The target is a MerR family transcriptional regulator from Actinomycetes.

Target sequence: MRIGELARRTGASVRSLRYYEEQGLLTSSRSASGQRRFTPDQVERVACIRQLYAAGLSSRTIYDLMPCSESPSPENSDRALERMERERERLTASIAELARARDALDGLMVLNRTDRAGLVDAAPR

Starting binder sequence: SRLEELLAEFLEFAKELGFNRISDEELKNILLDALVKVKEENPDEDDGSEPFIDPVFFQAIRIAQEIQQ

Here is the predicted structure of the unmutated complex.
């Protein structure tokens, strides 16, 4: 399929697909006329890449997590596991920080409602 | 204007790549810096062709990645 069809089937922009190729995450073959061609199994690969970007992973981390992009070896597998664990720890810490921020905001909202209620009760009516 | 359209396209592109922790204003500044750099390396005056826009956007993403590290 051409890059425009891959974009439609995955929801990725054509520019994002070209960026994935630039980063080594996606590869095209060439037709007899020199046009970029993609296979149906690359639809799932693009969907996976998009999910990993949405999770906040960098291009470099995604490259290391998707072994089809390079020759498999024990050394590449060990590096990928180390990066996955580090990224997982970073995401866990970020989730905790966001949860604390949400809880702090909830507390401020309660205080604001309490102060508002006190202002209404104290106001002459 | 053409610049406002490019900025909007870049903001969507950057968000599709997960740059949610950089403000829209910072992303705009990164794009402008990348535009200057790419024009210096490629002094052609073509102001919107696809071959020119991709290098600018890709350079801007590289800068954004360095900021998030």
């Amino acid at each position: 399929m051409r890059i425009g069809e891959l974009a439609r089937r995955t929801g990725a922009s054509v520019r994002s697909l070209r960026y994935y190729e630039e980063q080594g995450l996606l590869t095209s073959s060439r037709s007899a006329s020199g046009q970029r061609r993609f296979t149906p199994d690359q639809v799932e690969r693009v969907a996976c890449i998009r999910q990993l970007y949405a999770a906040g992973l960098s291009s470099r981390t995604i490259y290391d997590l998707m072994p089809c992009s390079e020759s498999p070896s024990p050394e590449n597998s060990d590096r990928a596991l180390e990066r996955m664990e580090r990224e997982r720890e970073r995401l866990t810490a970020s989730i905790a920080e966001l949860a604390r921020a949400r809880d702090a905001l909830d507390g401020l909202m309660v205080l604001n409602r309490t102060d508002r209620a006190g202002l209404v009760d104290a106001a002459p009516r | 204007s053409r610049l406002e359209e490019l900025l909007a396209e870049f903001l969507e592109f950057a968000k599709e790549l997960g740059f949610n922790r950089i403000s829209d204003e910072e992303l705009k500044n990164i794009l402008l810096d990348a535009l200057v750099k790419v024009k210096e390396e490629n002094p052609d005056e073509d102001d919107g062709s696809e071959p020119f826009i991709d290098p600018v956007f890709f350079q801007a993403i590289r800068i954004a990645q360095e900021i998030q590290q």

All structures and outcomes described here are computed predictions, and none has been checked by experiment.

In the binder's first helix, E16 hydrogen-bonds to the target's S13 and S16 and forms a salt bridge with its R50, while I61, in the third helix, rests against the target's Y19. What happens with E16F/I61V? The variant scores far below the starting design, and no reliable binding pose emerges. Phenylalanine cannot make glutamate's polar contacts, which is a plausible cause, although the two replacements cannot be judged separately.

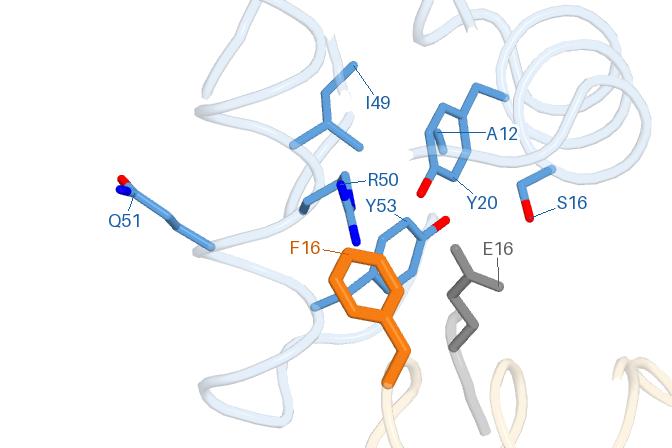
E16F near the target's S16, Y20, R50 and Y53, with the old side chain gray, the new one orange and target residues blue. Only one of the repeated predictions is pictured each time, with dashes for its possible hydrogen bonds; the text counts only contacts that most of the models share.

The binder's loop residue G18 just grazes the target's Y53, and R21, also in a loop, has no lasting partner. How does G18V/R21W fare? Predicted affinity falls steeply, and the binder's placement becomes uncertain. Glycine allows backbone turns that valine resists, and tryptophan needs a lot of room, so either could disturb the loop. The starting design remains the working design.

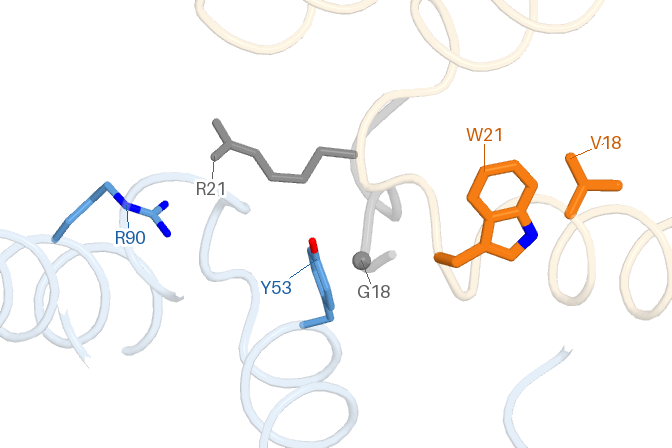
G18V/R21W overlaid on the earlier pose, with the target's Y53 and R90.

L17, in the binder's first helix, lies against the target's Y19 and Y53. What does switching to its isomer, L17I, do? The variant comes out behind in the prediction. I17 touches the same tyrosines, but salt bridges from the binder's E16 to the target's R50 and from its E50 to the target's R18 disappear. Isoleucine branches closer to the backbone, which may shift how the helix sits.

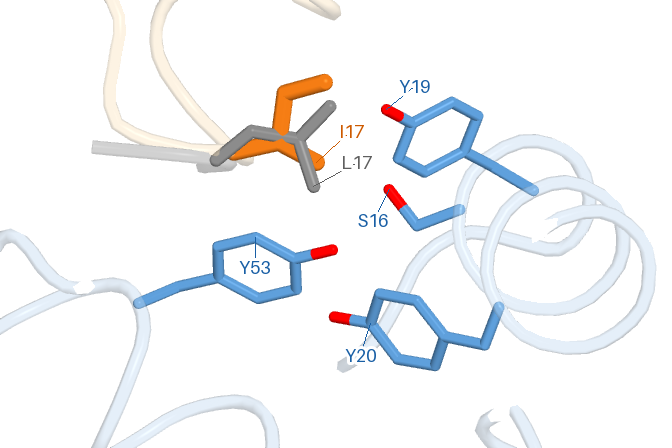
L17I with the target's S16, Y19, Y20 and Y53.

The binder's I61 leans on the target's Y19. What is the effect of I61A? It is predicted to be advantageous, and this variant becomes the working design. A61 still touches Y19, and the gain comes even though the binder's E16 loses its salt bridge with the target's R50. Alanine suits a helix well, and its small size may let the binder settle more comfortably against the tyrosine.

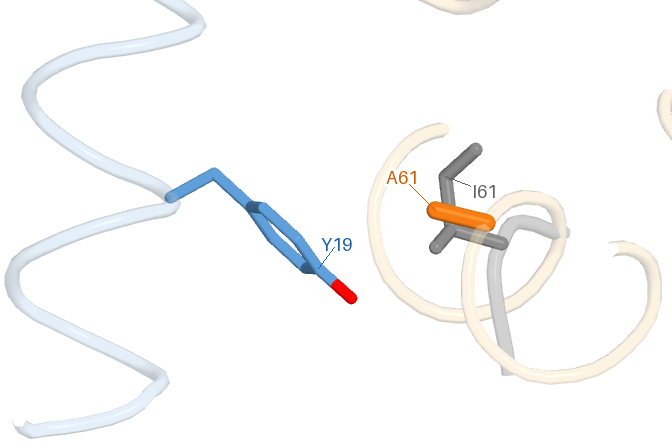
I61A beside the target's Y19.

In the binder's third helix, F57 lies against the target's R15. How does F57T compare with the working design? Its predicted affinity is much lower, and it finds no dependable pose. An aromatic ring offers a broad face to arginine's flat, positively charged end, and the short threonine probably cannot substitute for that.

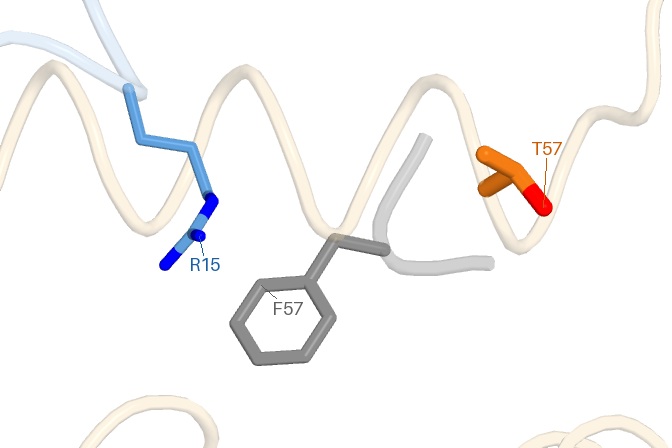
F57T overlaid on the earlier pose, with the target's R15.

Farther along that helix, the binder's Q65 touches the target's S58 and hydrogen-bonds to S59, including its backbone. What follows from Q65V? The replacement is predicted to be severely damaging, leaving no trustworthy pose. Valine is nonpolar and branches next to the backbone, so it may both strain the helix and sit poorly against this polar patch.

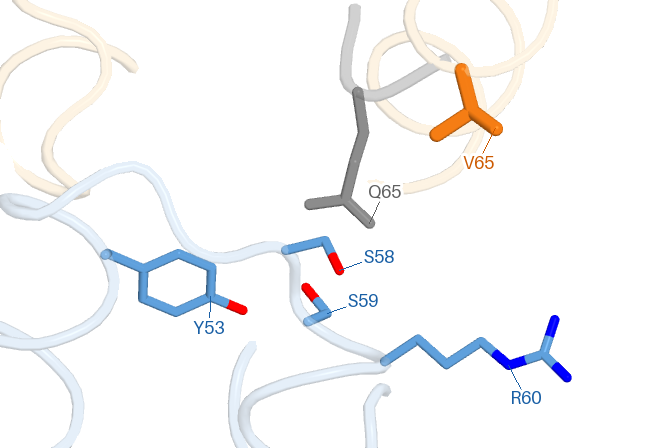
Q65V overlaid on the earlier pose, with the target's Y53, S58, S59 and R60.

The working design still has Q65 bonded to the target's S59. What about Q65S? It is predicted to be tolerated, scoring about level, and Q65 stays. S65 only brushes the target's S58 and makes no bond to S59. Glutamine's hydrogen bonds therefore seem dispensable, which suggests that valine's trouble lies in its shape or nonpolar character.

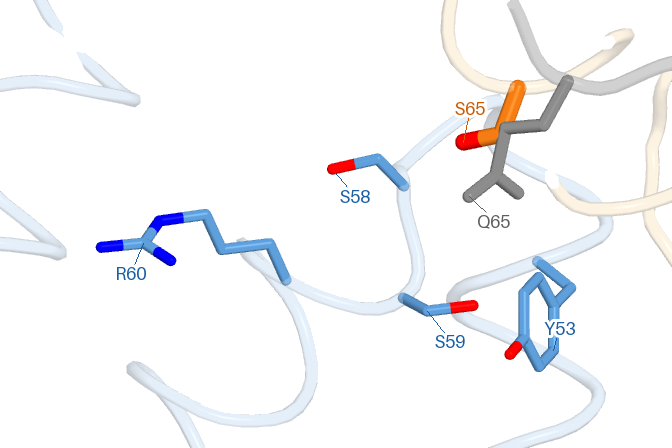
Q65S with the target's Y53, S58, S59 and R60.

Q65N keeps the amide with which the binder reaches the target's S59, on a side chain one carbon shorter. Where does it land? It scores below the working design. N65 hydrogen-bonds to the target's Y19 and S59, but the S59 backbone bond is gone, as is the bridge from the binder's E50 to the target's R18. Making bonds with a shorter side chain may pull the binder into a less favorable position.

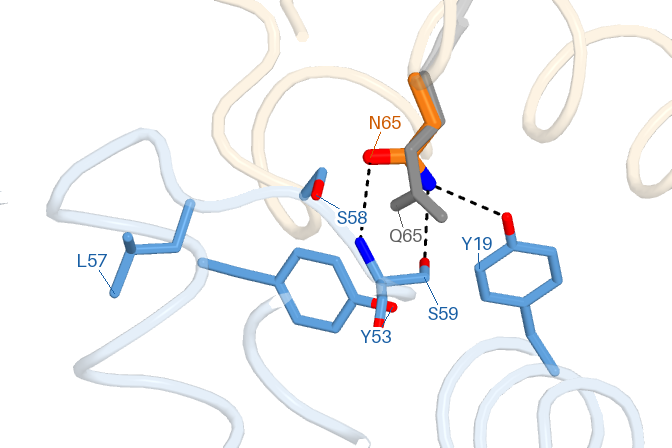
Q65N with the target's Y19, S58 and S59, the old binder overlaid on the new pose.

F57K/Q65D puts a positive charge where the binder's ring meets the target's R15, and a negative one where its glutamine meets S58 and S59. What is the result? The variant comes out far behind in the prediction, with no well-defined pose. Lysine would remove the ring and could repel R15, but aspartate's share of the loss cannot be separated out.

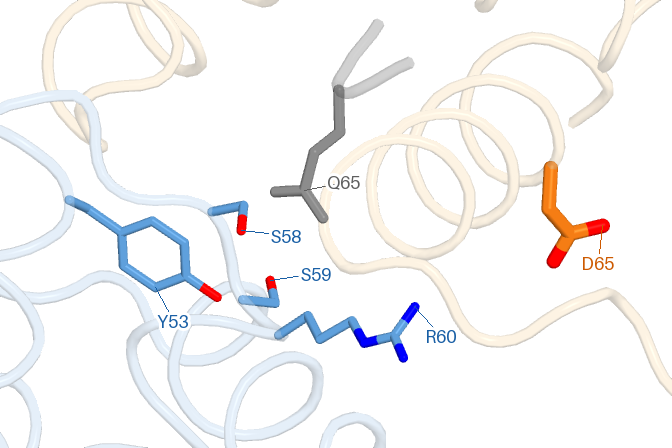
Q65D overlaid on the earlier pose, with the target's Y53, S58, S59 and R60.

Q65E preserves the length of the binder side chain that contacts the target's S58 and S59, while making it acidic. How does it do? Predicted affinity rises, and E65 joins A61 in the working design. E65 hydrogen-bonds to the target's Y19 and S59, keeps the S59 backbone bond and rests against that serine. Full reach combined with a strong hydrogen-bond acceptor probably explains the gain. The binder's E50 loses its bridge to the target's R18 here too, so that loss alone is unlikely to explain the asparagine result.

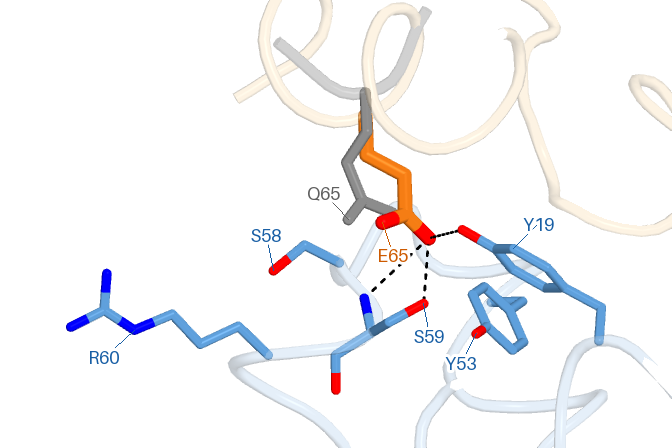
Q65E with the target's Y19, Y53, S58, S59 and R60.

F57V keeps a nonpolar residue at the binder position facing the target's R15. What does the prediction make of it? The variant scores far below the working design and cannot be placed reliably. As with threonine, the likely problem is the missing ring, for which a small hydrophobic group appears to be no substitute.

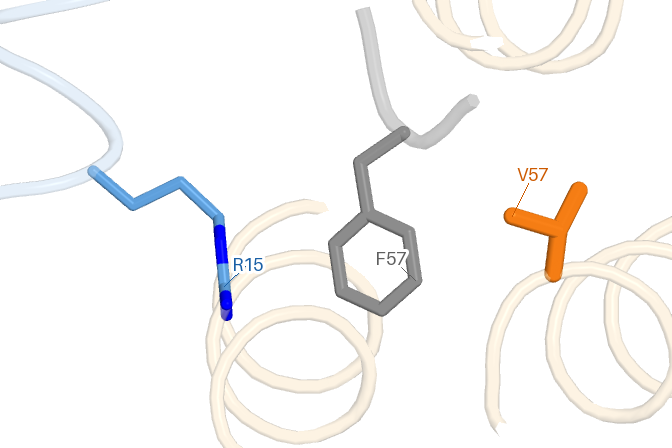
F57V overlaid on the earlier pose, with the target's R15.

Neither R2, in the binder's first helix, nor its loop residue F19 makes lasting contact with the target. What comes of R2Y/F19I? Predicted affinity is higher, and both replacements enter the working design. Y2 and I19 have no stable target partners either, so contacts do not explain the gain. An effect on the binder's own fold is possible, and neither replacement can be credited individually.

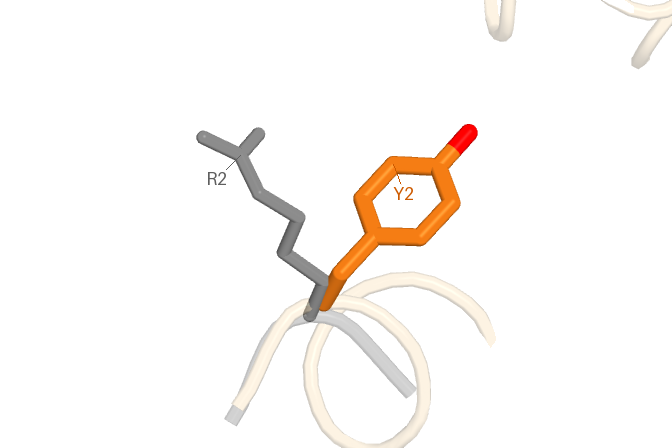
R2Y, with the old binder overlaid on the new pose and no target residue near enough to draw.

The binder's E65 hydrogen-bonds to the target's Y19 and S59. What happens when E65D shortens it and keeps the charge? Predicted affinity falls. D65 still bonds to S59, including its backbone, and touches the target's S58, but it loses Y19. Glutamate's extra carbon probably lets it engage the tyrosine and the serine's backbone together.

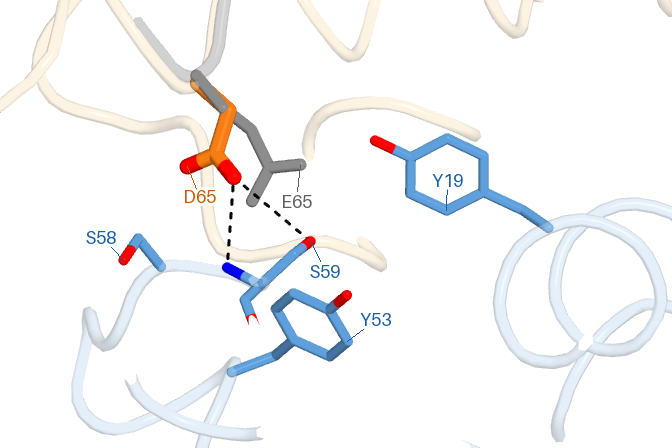
E65D with the target's Y19, Y53, S58 and S59.

In the working design, the binder's R21 now lies against the target's like-charged R90, and its F58, in the third helix, touches the target's R15, R18, Y19 and E22. How does R21D/F58V turn out? It comes out far behind in the prediction. D21 forms no lasting contact despite its opposite charge, and V58 keeps Y19 and E22 but loses R15 and R18. The smaller contact surface at position 58 is a likely cause, though D21 may contribute.

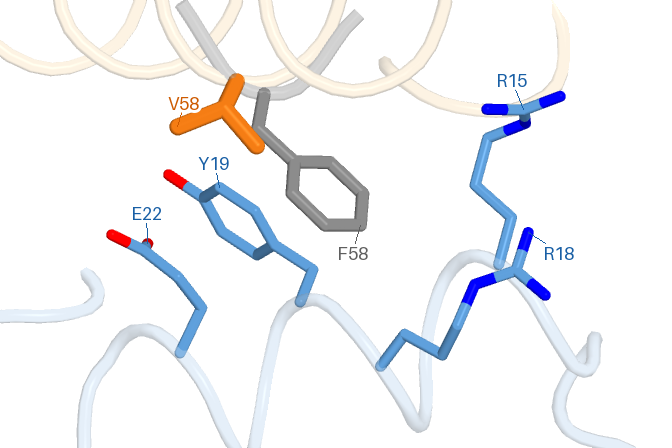
F58V with the target's R15, R18, Y19 and E22.

F13, in the binder's first helix, covers the target's R15, S16 and Y19, close to the patch that the binder's F58 occupies. What does F13S/F58Y do? The pair is predicted to be highly damaging, and no convincing pose remains. Serine removes a large nonpolar surface, while tyrosine adds a hydroxyl that needs space and a partner. Either could be responsible.

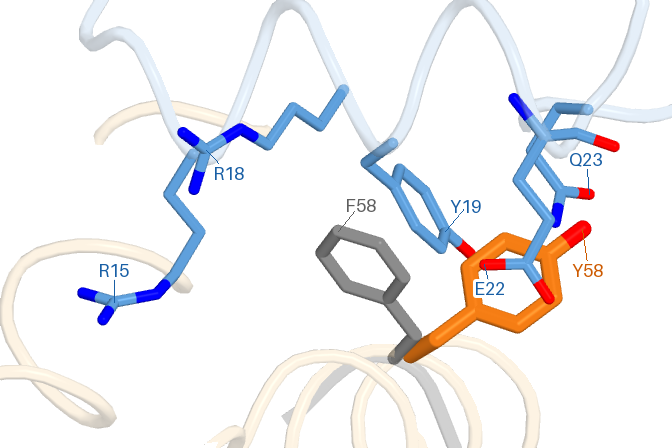
F58Y overlaid on the earlier pose, with the target's R15, R18, Y19, E22 and Q23.

F57A trades the binder's ring against the target's R15 for a small, helix-favoring residue. How does it score? It falls far below the working design, without a settled pose. Alanine lacks the branching of threonine and valine, so their shared outcome points to the loss of the ring, which may support the binder's own fold as well as the interface.

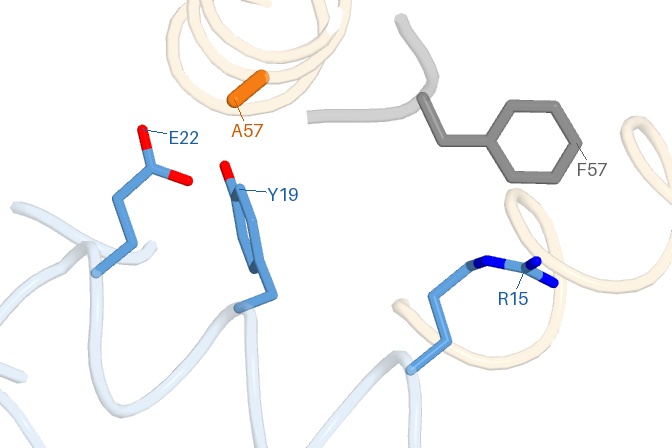
F57A overlaid on the earlier pose, with the target's R15, Y19 and E22.

D54, in the binder's third helix, forms salt bridges with the target's R15 and R18, while its E65 bonds to the target's Y19 and S59. What is expected of D54F/E65R? Predicted affinity is much lower, and the pose is unresolved. Phenylalanine cannot balance the arginines' charge, and arginine puts a bulky hydrogen-bond donor where an acceptor was. Both are plausible causes.

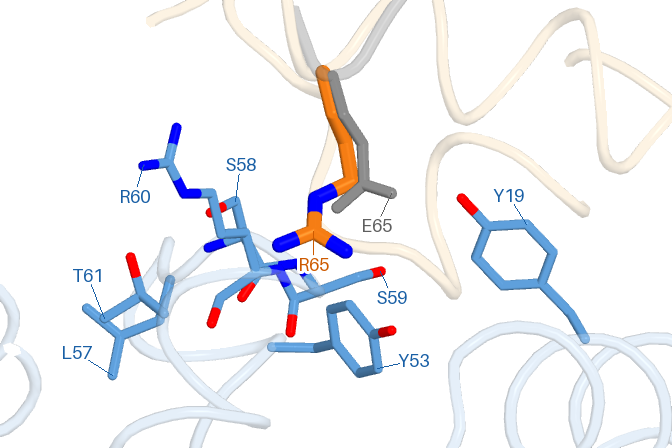
E65R overlaid on the earlier pose, with the target's Y19, S58, S59 and R60.

E9, in the binder's first helix, has only glancing contact with the target's R15 in the working design, and its Q59, in the third helix, has no regular partner. What is the effect of E9Q/Q59R? Predicted affinity is essentially unchanged, and the working design is kept. Q9 still skims R15 and R59 finds no lasting contact, suggesting that both positions are peripheral.

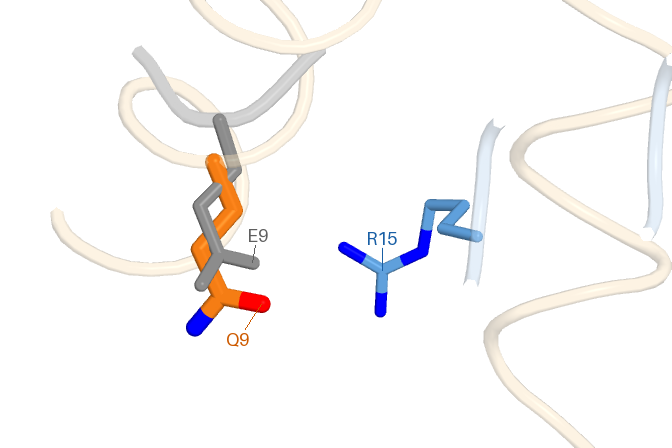
E9Q beside the target's R15.

The best design overall carries R2Y/F19I/I61A/Q65E. It scores far above the starting design, and its interface is predicted with confidence.

Final binder sequence: SYLEELLAEFLEFAKELGINRISDEELKNILLDALVKVKEENPDEDDGSEPFIDPVFFQAARIAEEIQQ

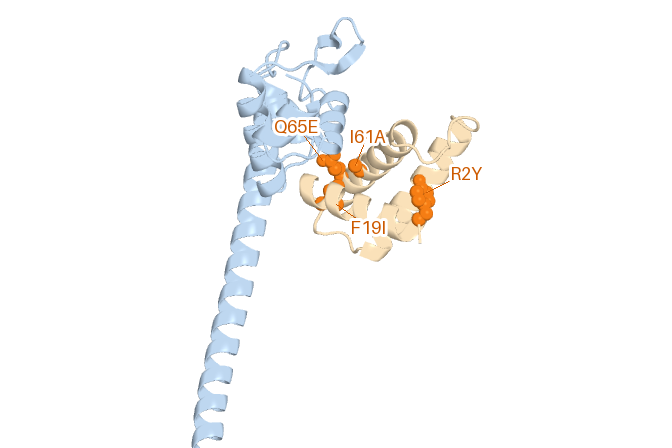
The final complex, with the target pale blue, the binder pale orange and the side chains that differ from the start as orange spheres.

The predictions favor a binder that covers the target's R15 and Y19 with nonpolar side chains and surrounds them with acidic ones. The binder's F13, F57 and F58 supply the rings, with the clearest evidence for F57, since F13 and F58 change only in pairs. Against the target's Y19, leucine is preferred to isoleucine at binder position 17, and alanine to isoleucine at 61.

Among the binder's acids, E16 bonds to the target's S13 and S16, D54 pairs with R15 and R18, and E50 again reaches R18 in the final model. Position 65 does best with glutamate, which spans the target's Y19 and S59. The binder's R62 also pairs with the target's E22 and its Q69 bonds to S58, though neither is varied.

The predictions argue against removing the ring at binder position 57, placing valine at 65, or shortening that position's amide or acid to asparagine or aspartate. On the weaker evidence of paired replacements, they also discourage exchanging the binder's E16 or D54 for an aromatic residue and adding bulk to its loop at 18 and 21.